# Tuning an antibody against a DUF4176 protein

The starting design is an antibody Fv that sits across the strands and adjoining loops of its target, a DUF4176 domain-containing protein from Eubacteriales. However plausible they look, all structures and binding effects here are computed, not measured.

Target: MRIMNQKVEHKRYGIGTIFVLKGKKVYVAFGKLYGDMAFPYPKVFEGDMKLVNQELQEELMEELA

Starting design: VH: QVQLVQSGAEVKKPGSSVKVSCKASGYDFIVYSIEWVRQAPGQGLEWMGIIYPAAGDIDYNQRFKGRVTITADESTSTAYMELSSLRSEDTAVYYCARKFYENGELDNLWGQGTLVTVSS VL: DIVMTQTPLSLSVTPGQPASISCRSSQSVADDIGYNQLHWYLQKPGQSPQLLIYEASNRASGVPDRFSGSGSGTDFTLKISRVEAEDVGVYYCMQRRQYPPTFGQGTKLEIK

Computed backbone of the complex, before any changes:
């Protein structure tokens, strides 16, 4: 599934943009206050973070099921 | 081995510029931010700025009023900090450090420091 | 800028005894959901700084459990339950809540 450059919403850090998907990690830019962060992929999407694009989020959840 | 290796000590005259390098090895340079911190002899730490190599985003401490320029070269995995219009109070050890959160945990990796001496 | 004030500036401790260092910020360093953007560093003699505690109370990897952090908002404390010789150096608190990030002036720990 292609999620590069997609917007995400994280419960703590708000809106960010995926800029690298590599190995078992997703890398997200959250702007100046929080900066760039890495999360376990795809596990982070099971709770604290979701794709803003609802169709892609649904596709991701189907793949995780 | 993950490390940041900085360029050697420099002696500079007031009014000149210095460019300190910080070479990253053992990790993917593009995905980690690099910040610069200095320490005058016998003094505390002062944050200078940060670069996010993937986006090229940069933030500076406004205290330096445009005298600092931070850049990165992905092809050599090297960040640079250039300080212009040097004054004697710019004599300090300059550190690069990797700033990064991974799953909520803050990373800890610092270069060895570069002494810049500004003398008239 | 957020001003970080450390007390004491110098501390002389008998080995095996506890030590406590205070850090106060000029304004709250808690983020929007209550995490404190307050970090502690140790600079041992002749070395680069190293992270001890992040977000007020979390030990960095490899940091002994004799180090602990506490506090919230504007008042923070670093404690060492039993000081060892390897703990000598200068301790700094740092806030990352607001740009520019700023450090306290440092607390020098010595063994007496």
């Amino acid at each position: 599934m292609r999620i590069m450059n997609q917007k995400v919403e994280h419960k703590r850090y708000g809106i960010g943009t995926i800029f690298v998907l590599k190995g078992k990690k997703v890398y997200v830019a959250f702007g100046k206050l929080y900066g760039d962060m890495a999360f376990p992929y795809p596990k982070v999407f099971e709770g604290d973070m979701k794709l803003v694009n609802q169709e892609l989020q649904e596709e991701l959840m189907e793949e995780l099921a | 081995q993950v490390q940041l290796v900085q360029s050697g000590a420099e002696v500079k005259k007031p009014g000149s510029s210095v460019k300190v390098s910080c070479k990253a090895s053992g990790y993917d340079f593009i995905v980690y931010s690099i910040e610069w911190v200095r320490q005058a002899p016998g003094q505390g730490l002062e944050w200078m700025g940060i670069i996010y190599p993937a986006a090229g985003d940069i933030d500076y401490n406004q205290r330096f009023k445009g005298r600092v320029t931070i850049t990165a070269d992905e092809s050599t995995s090297t960040a640079y900090m250039e300080l212009s219009s040097l004054r004697s109070e710019d004599t300090a050890v300059y550190y690069c450090a990797r700033k990064f959160y991974e799953n909520g945990e803050l990373d800890n990796l610092w270069g060895q420091g570069t002494l810049v001496t500004v003398s008239s | 800028d957020i001003v970080m004030t450390q007390t004491p500036l110098s501390l002389s401790v008998t080995p095996g005894q506890p030590a406590s260092i205070s850090c106060r910020s000029s304004q709250s360093v808690a983020d929007d959901i209550g995490y404190n953007q307050l970090h502690w560093y140790l600079q041992k003699p002749g070395q680069s700084p190293q992270l001890l505690i992040y977000e007020a109370s979390n030990r960095a990897s490899g940091v002994p459990d004799r180090f602990s952090g506490s506090g919230s908002g504007t008042d923070f404390t670093l404690k060492i339950s039993r000081v060892e010789a390897e703990d000598v150096g200068v301790y700094y608190c740092m806030q990352r809540r607001q740009y520019p990030p700023t450090f306290g002036q440092g607390t020098k720990l010595e063994i007496k």

Numbering is sequential along each chain. Heavy-chain CDR-H3 lies along the target strand from Asp36 to Pro40, while CDR-H1 and CDR-H2 reach target Val20 and Phe19. Light-chain residues gather around target Arg12, and acidic antibody side chains pair with target Arg12, Lys22, Lys25 and Lys32. This is our initial working design.

## Heavy-chain valine 31 to threonine and aspartate 59 to glutamate

Val31 rests on target Val20 and Tyr27, and Asp59 pairs with target Lys32. What do a hydroxyl and a longer acid do here?

Result: Predicted affinity is lower. No reliable pose emerges, so contacts cannot explain the loss.

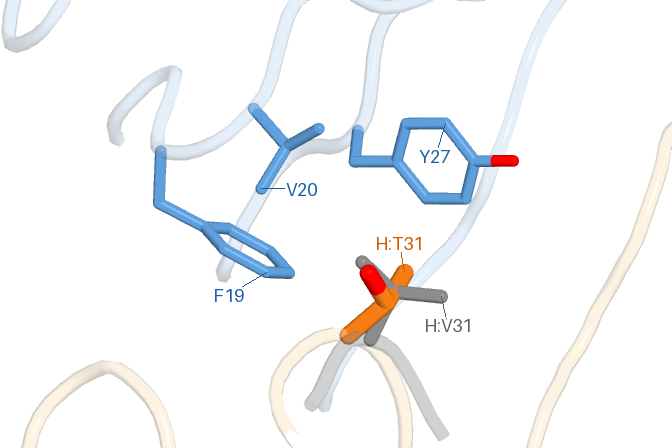
Heavy-chain valine 31 (gray) to threonine (orange), with target Phe19, Val20 and Tyr27 (blue). These views use one predicted model apiece and draw its polar contacts as dashes; the discussion ignores those that don't recur across predictions.

## Heavy-chain alanine 54 to glycine; light-chain tyrosine 35 to aspartate

Ala54 touches target Phe19, and Tyr35 lies against target Arg12. What follows from removing a methyl and exchanging a ring for an acid?

Result: The pair is computed to be unfavorable. The pose is uncertain, leaving lost packing as only a possible cause.

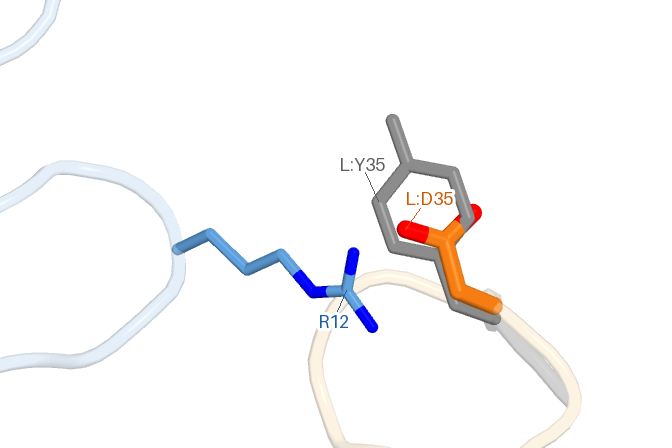
Light-chain tyrosine 35 to aspartate near target Arg12, with the variant laid onto the earlier pose.

## Heavy-chain valine 31 to isoleucine

Does an extra carbon matter where Val31 meets target Val20 and Tyr27?

Result: Predicted affinity is about the same, so we keep the starting design. Ile31 also reaches target Phe19, but an added contact need not bring a benefit.

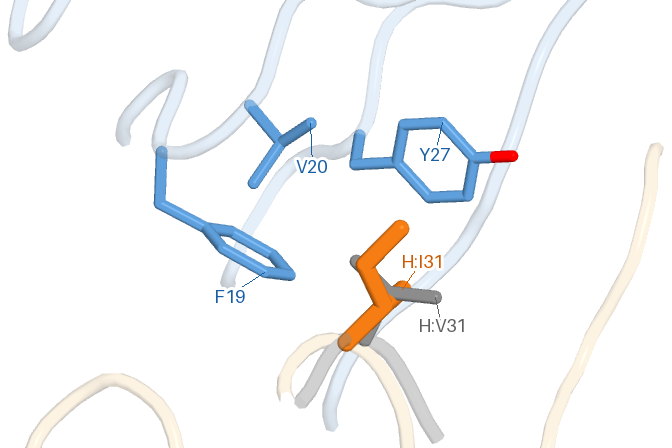
Heavy-chain valine 31 to isoleucine, with target Phe19, Val20 and Tyr27.

## Light-chain arginine 97 to leucine

Arg97 only grazes target Leu33. How does a nonpolar neighbor fare instead?

Result: This design has lower predicted affinity. It cannot be placed confidently on the target, and the cause stays open.

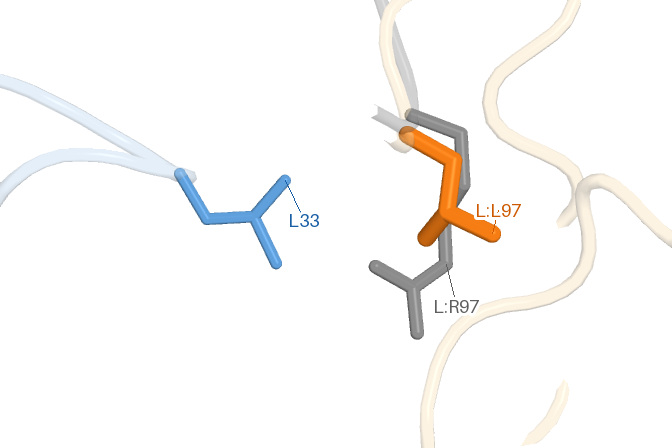
Light-chain arginine 97 to leucine, beside target Leu33.

## Heavy-chain alanine 55 to glutamate and glutamate 102 to aspartate

Ala55 has no consistent target contact, while Glu102 forms a salt bridge with target Lys25. What if we add one acid and shorten another?

Result: Predicted affinity is much higher, and this becomes the working design. Glu55 lies against target Ala29, despite the like charge of target Asp36 nearby, and Asp102 keeps the bridge. New packing or better bridge geometry could contribute, but neither is isolated.

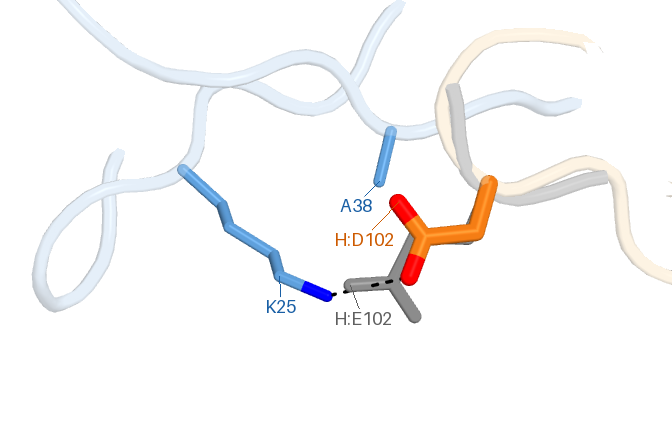
Heavy-chain glutamate 102 to aspartate, with target Lys25 and Ala38.

## Heavy-chain aspartate 59 to glutamate

Asp59 both packs and pairs with target Lys32. What does lengthening it do alone?

Result: The substitution is computed to be neutral and is set aside. Glu59 loses the packing but retains the salt bridge, which may suffice.

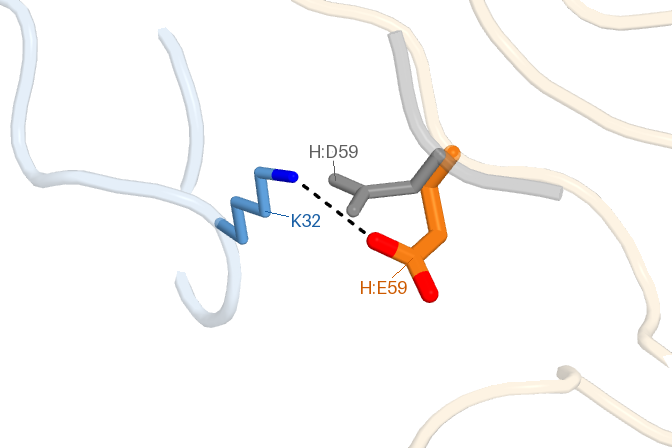
Heavy-chain aspartate 59 to glutamate, beside target Lys32.

## Heavy-chain tyrosine 52 to asparagine and lysine 99 to arginine

Tyr52 covers target Gly35 and Asp36, and Lys99 brushes target Tyr34 and Gly35. How do a small amide and a broader cation compare?

Result: They are computed to be unfavorable. Asn52 hydrogen-bonds to target Asp36, while Arg99 skims target Leu33 and Tyr34. The new bond may not repay the loss of ring packing.

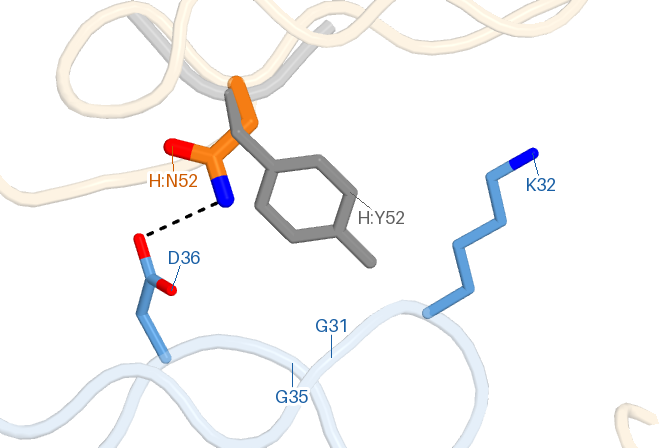
Heavy-chain tyrosine 52 to asparagine, with target Gly35 and Asp36.

## Light-chain aspartate 31 to methionine

Asp31 hydrogen-bonds to target Tyr34. What happens with a flexible, nonpolar replacement?

Result: Predicted affinity is lower. Met31 settles against target Leu33 and Tyr34, suggesting that the hydrogen bond is worth more than this packing.

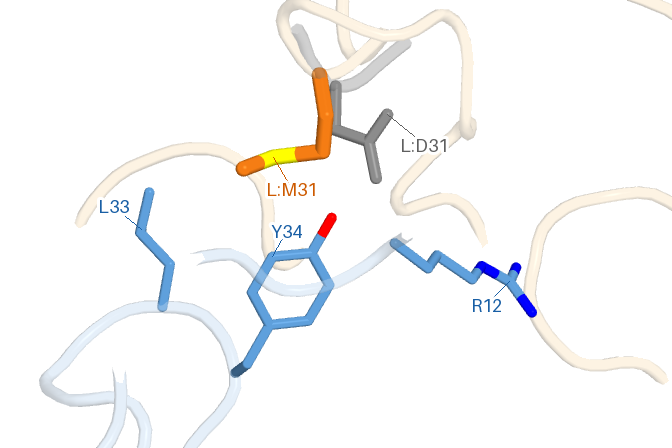
Light-chain aspartate 31 to methionine, with target Arg12, Leu33 and Tyr34.

## Heavy-chain aspartate 59 to glutamine; light-chain tyrosine 35 to phenylalanine

Asp59 pairs with target Lys32, and Tyr35 leans on target Arg12. Do the acid's charge and the ring's hydroxyl matter?

Result: Predicted affinity hardly moves, and neither substitution is kept. Gln59 hydrogen-bonds to the lysine and Phe35 still meets the arginine, so both features appear dispensable.

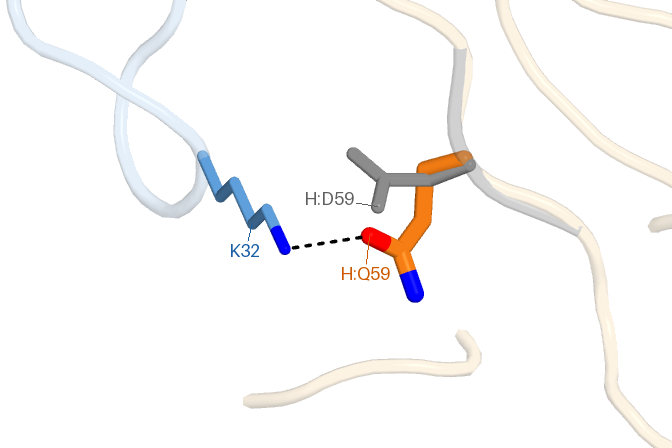
Heavy-chain aspartate 59 to glutamine, beside target Lys32.

## Heavy-chain tyrosine 101 to arginine; light-chain arginine 96 to serine

Tyr101 contacts target Met37 and shares a backbone hydrogen bond with target Ala38. Arg96 scarcely reaches target Leu33. What does relocating a positive charge do?

Result: The pair is computed to be neutral, and the working design stands. Arg101 keeps both contacts despite approaching target Arg12. Backbone bonding may make this position tolerant.

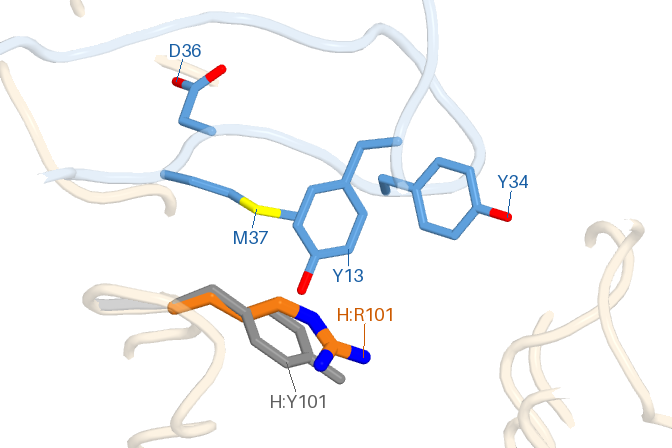
Heavy-chain tyrosine 101 to arginine, with target Tyr13, Tyr34, Asp36 and Met37.

## Heavy-chain aspartate 28 to arginine and tyrosine 101 to phenylalanine; light-chain tyrosine 35 to asparagine

Asp28 pairs with target Lys22, Tyr101 holds target Met37 and Ala38, and Tyr35 meets target Arg12. How does the interface take a charge reversal and two trimmed side chains?

Result: Predicted affinity is lower, and the pose shifts. Arg28 has no steady partner, Phe101 grazes target Val20, and Asn35 brushes target Lys25 and Ala38. No single substitution can be blamed.

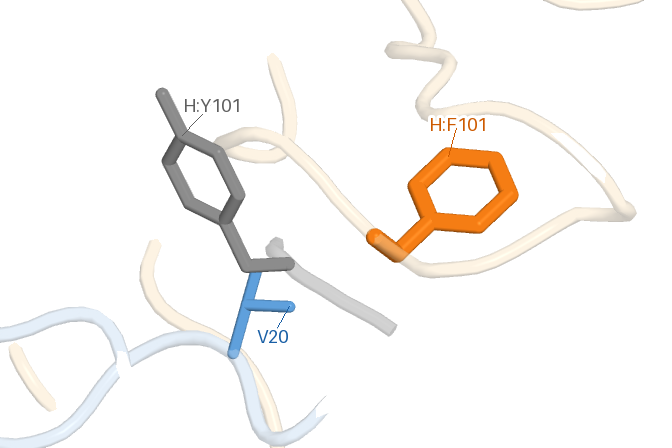
Heavy-chain tyrosine 101 to phenylalanine near target Val20, with the old binder laid onto the new pose.

## Heavy-chain valine 31 to leucine

In the working design, Val31 touches target Phe19, Val20 and Tyr27. What about a side chain that branches farther out?

Result: Leucine is computed to be favorable and is carried forward. It contacts only target Val20 and Tyr27, so the gain may reflect better fit rather than wider reach.

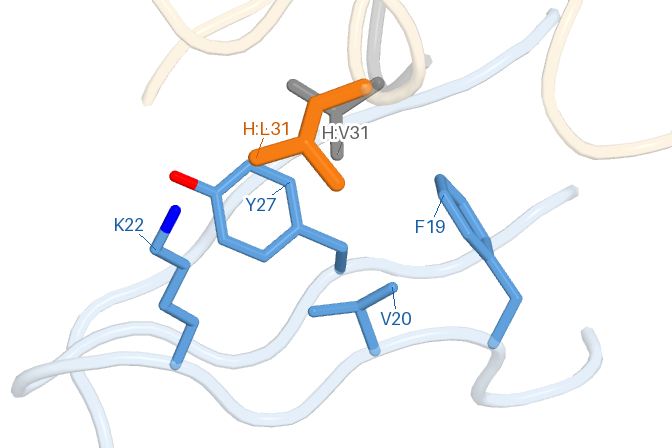
Heavy-chain valine 31 to leucine, with target Phe19, Val20, Lys22 and Tyr27.

## Heavy-chain asparagine 103 to aspartate

Asn103 rests on target Pro40 and bonds backbone to backbone with target Ala38. Does a charge change anything?

Result: Predicted affinity is similar, and asparagine stays. Asp103 preserves both contacts, which presumably need no side-chain amide, although light-chain Asp31 loses its packing against target Tyr34.

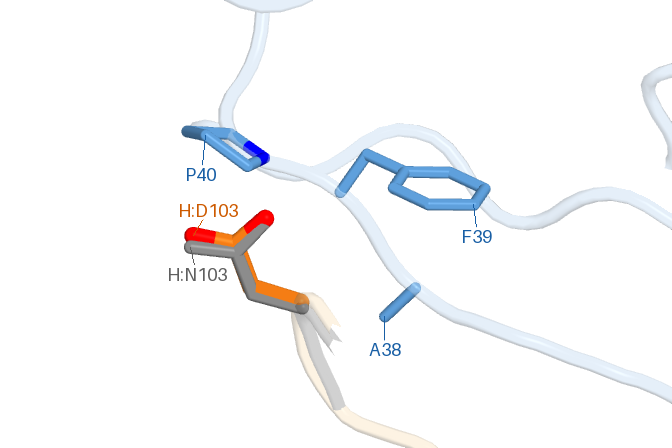
Heavy-chain asparagine 103 to aspartate, with target Ala38, Phe39 and Pro40.

## Heavy-chain tyrosine 101 to arginine; light-chain glutamine 37 to lysine and tyrosine 99 to tryptophan

Tyr101 holds target Met37 and Ala38, and Gln37 skims target Arg12 and Tyr34. Tyr99 lies against target Lys32 and hydrogen-bonds to its backbone. What do two cations and a larger ring bring?

Result: The combination is computed to be unfavorable. Arg101 keeps its contacts, close to target Arg12, and Lys37 remains peripheral. Trp99 loses the hydrogen bond, and light-chain Asp31 releases target Tyr34. Lost bonds or charge repulsion could be responsible.

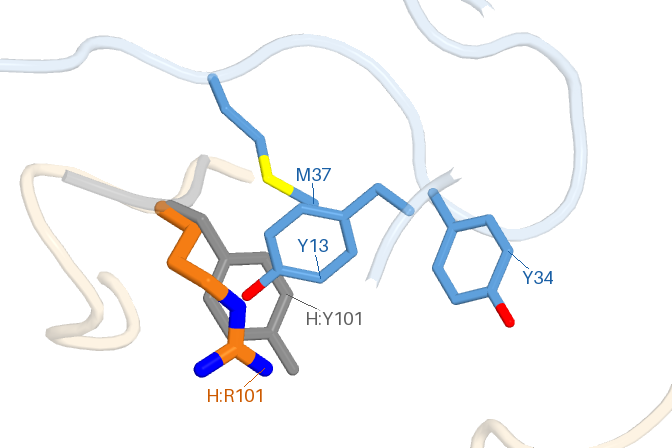
Heavy-chain tyrosine 101 to arginine, with target Tyr13, Tyr34 and Met37.

## Heavy-chain aspartate 59 to glutamate, alongside Leu31

Asp59 still pairs with target Lys32. Does the longer acid behave differently with heavy-chain Leu31 present?

Result: Again predicted affinity is essentially unchanged, and aspartate stays. Either acid makes the salt bridge.

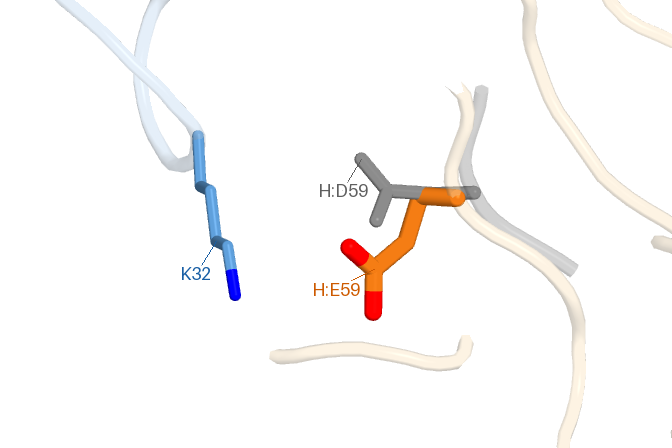
Heavy-chain aspartate 59 to glutamate, beside target Lys32.

## Heavy-chain tyrosine 52 to asparagine, glutamate 55 to leucine and phenylalanine 100 to tyrosine

Tyr52 covers target Gly35 and Asp36, Glu55 meets target Ala29, and Phe100 nestles against target Tyr27 and Asp36 through Ala38. What happens when all three change?

Result: Predicted affinity is much lower. Asn52 and heavy-chain Ser33 hydrogen-bond to target Asp36, and Leu55 finds target Phe19, but Tyr100 only grazes target Lys25 and Ala38. Lost packing at positions 52 and 100 is a plausible cause.

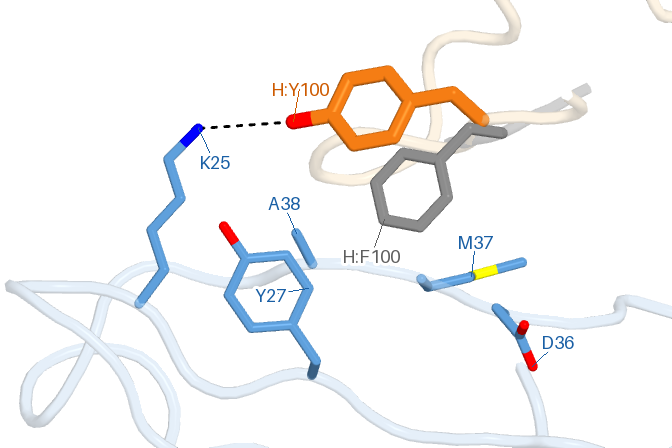
Heavy-chain phenylalanine 100 to tyrosine, with target Lys25, Tyr27, Met37 and Ala38.

## Heavy-chain phenylalanine 100 to leucine; light-chain glutamine 37 to leucine and glutamate 55 to threonine

Phe100 contacts target Tyr27 and Asp36 through Ala38, Gln37 skims target Arg12 and Tyr34, and Glu55 pairs with that arginine. How do two leucines and a threonine compare?

Result: Together they are computed to be strongly favorable, and all enter the working design. Leu100 fits against target Tyr27, Asp36 and Met37, Leu37 meets target Leu33 and Tyr34, and Thr55 gives up the salt bridge. Heavy-chain Tyr101 gains a backbone hydrogen bond with target Asp36, while heavy-chain Lys99 loses a bond to the backbone of target Tyr34. Added nonpolar packing and strand pairing may outweigh the losses.

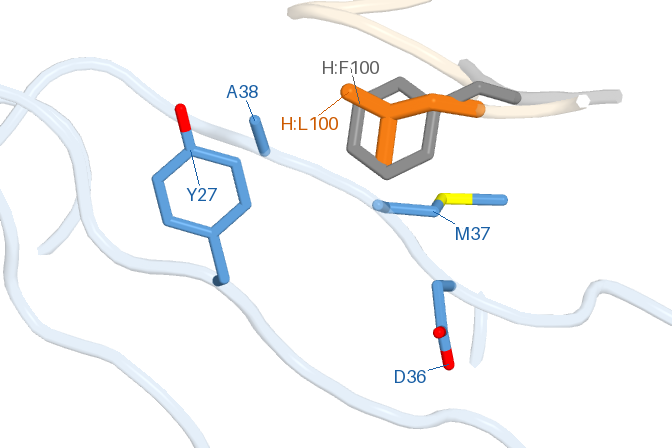
Heavy-chain phenylalanine 100 to leucine, with target Tyr27, Asp36, Met37 and Ala38.

## Heavy-chain aspartate 28 to leucine and leucine 31 to valine; light-chain isoleucine 33 to phenylalanine

Asp28 pairs with target Lys22, Leu31 contacts target Val20 and Tyr27, and Ile33 touches target Arg12. What does redistributing nonpolar bulk do?

Result: Predicted affinity stays about level, and none is kept. Leu28 loses the bridge, Val31 adds target Phe19, Phe33 stays on target Arg12, and heavy-chain Ile30 reaches target Val20. Gains and losses may cancel.

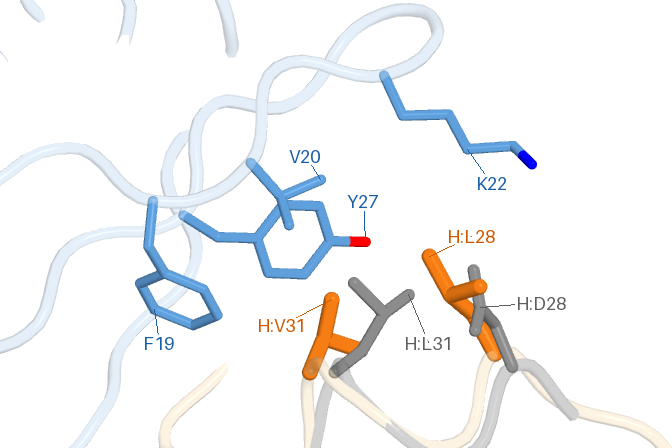
Heavy-chain leucine 31 to valine and aspartate 28 to leucine, with target Phe19, Val20, Lys22 and Tyr27.

## What does this target want?

The best design, with much higher predicted affinity than the start, carries heavy-chain Leu31, Glu55, Leu100 and Asp102, and light-chain Leu37 and Thr55.

Final design: VH: QVQLVQSGAEVKKPGSSVKVSCKASGYDFILYSIEWVRQAPGQGLEWMGIIYPAEGDIDYNQRFKGRVTITADESTSTAYMELSSLRSEDTAVYYCARKLYDNGELDNLWGQGTLVTVSS VL: DIVMTQTPLSLSVTPGQPASISCRSSQSVADDIGYNLLHWYLQKPGQSPQLLIYTASNRASGVPDRFSGSGSGTDFTLKISRVEAEDVGVYYCMQRRQYPPTFGQGTKLEIK

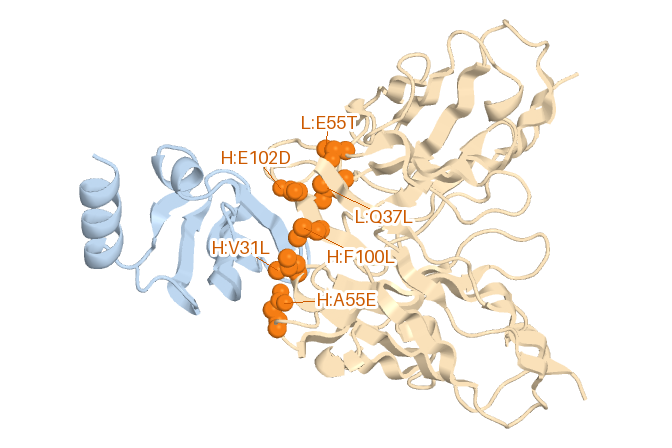
The final complex, with the target pale blue, the binder pale orange and changed side chains as orange spheres.

The predictions favor backbone pairing of heavy-chain residues 101 and 103 with the target strand around Ala38, flanked by nonpolar packing. Leucine suits heavy-chain position 31, against target Val20 and Tyr27. Heavy-chain Leu100 and light-chain Leu37 extend the packing, though their support comes only from a combined change, as does that for heavy-chain Glu55 and Asp102.

Around this core, the favored design offers acids at heavy-chain 28 and 102 to target Lys22 and Lys25, and hydrogen bonds from light-chain Asp31 and Tyr99 to target Tyr34 and Lys32. Heavy-chain 59 accepts either acid or glutamine, and light-chain 35 accepts tyrosine or phenylalanine.

The predictions argue against methionine at light-chain 31 and leucine at light-chain 97. More tentatively, since other substitutions accompany them, they disfavor threonine at heavy-chain 31, tyrosine at heavy-chain 100, and small polar replacements for the rings at heavy-chain 52 and light-chain 35.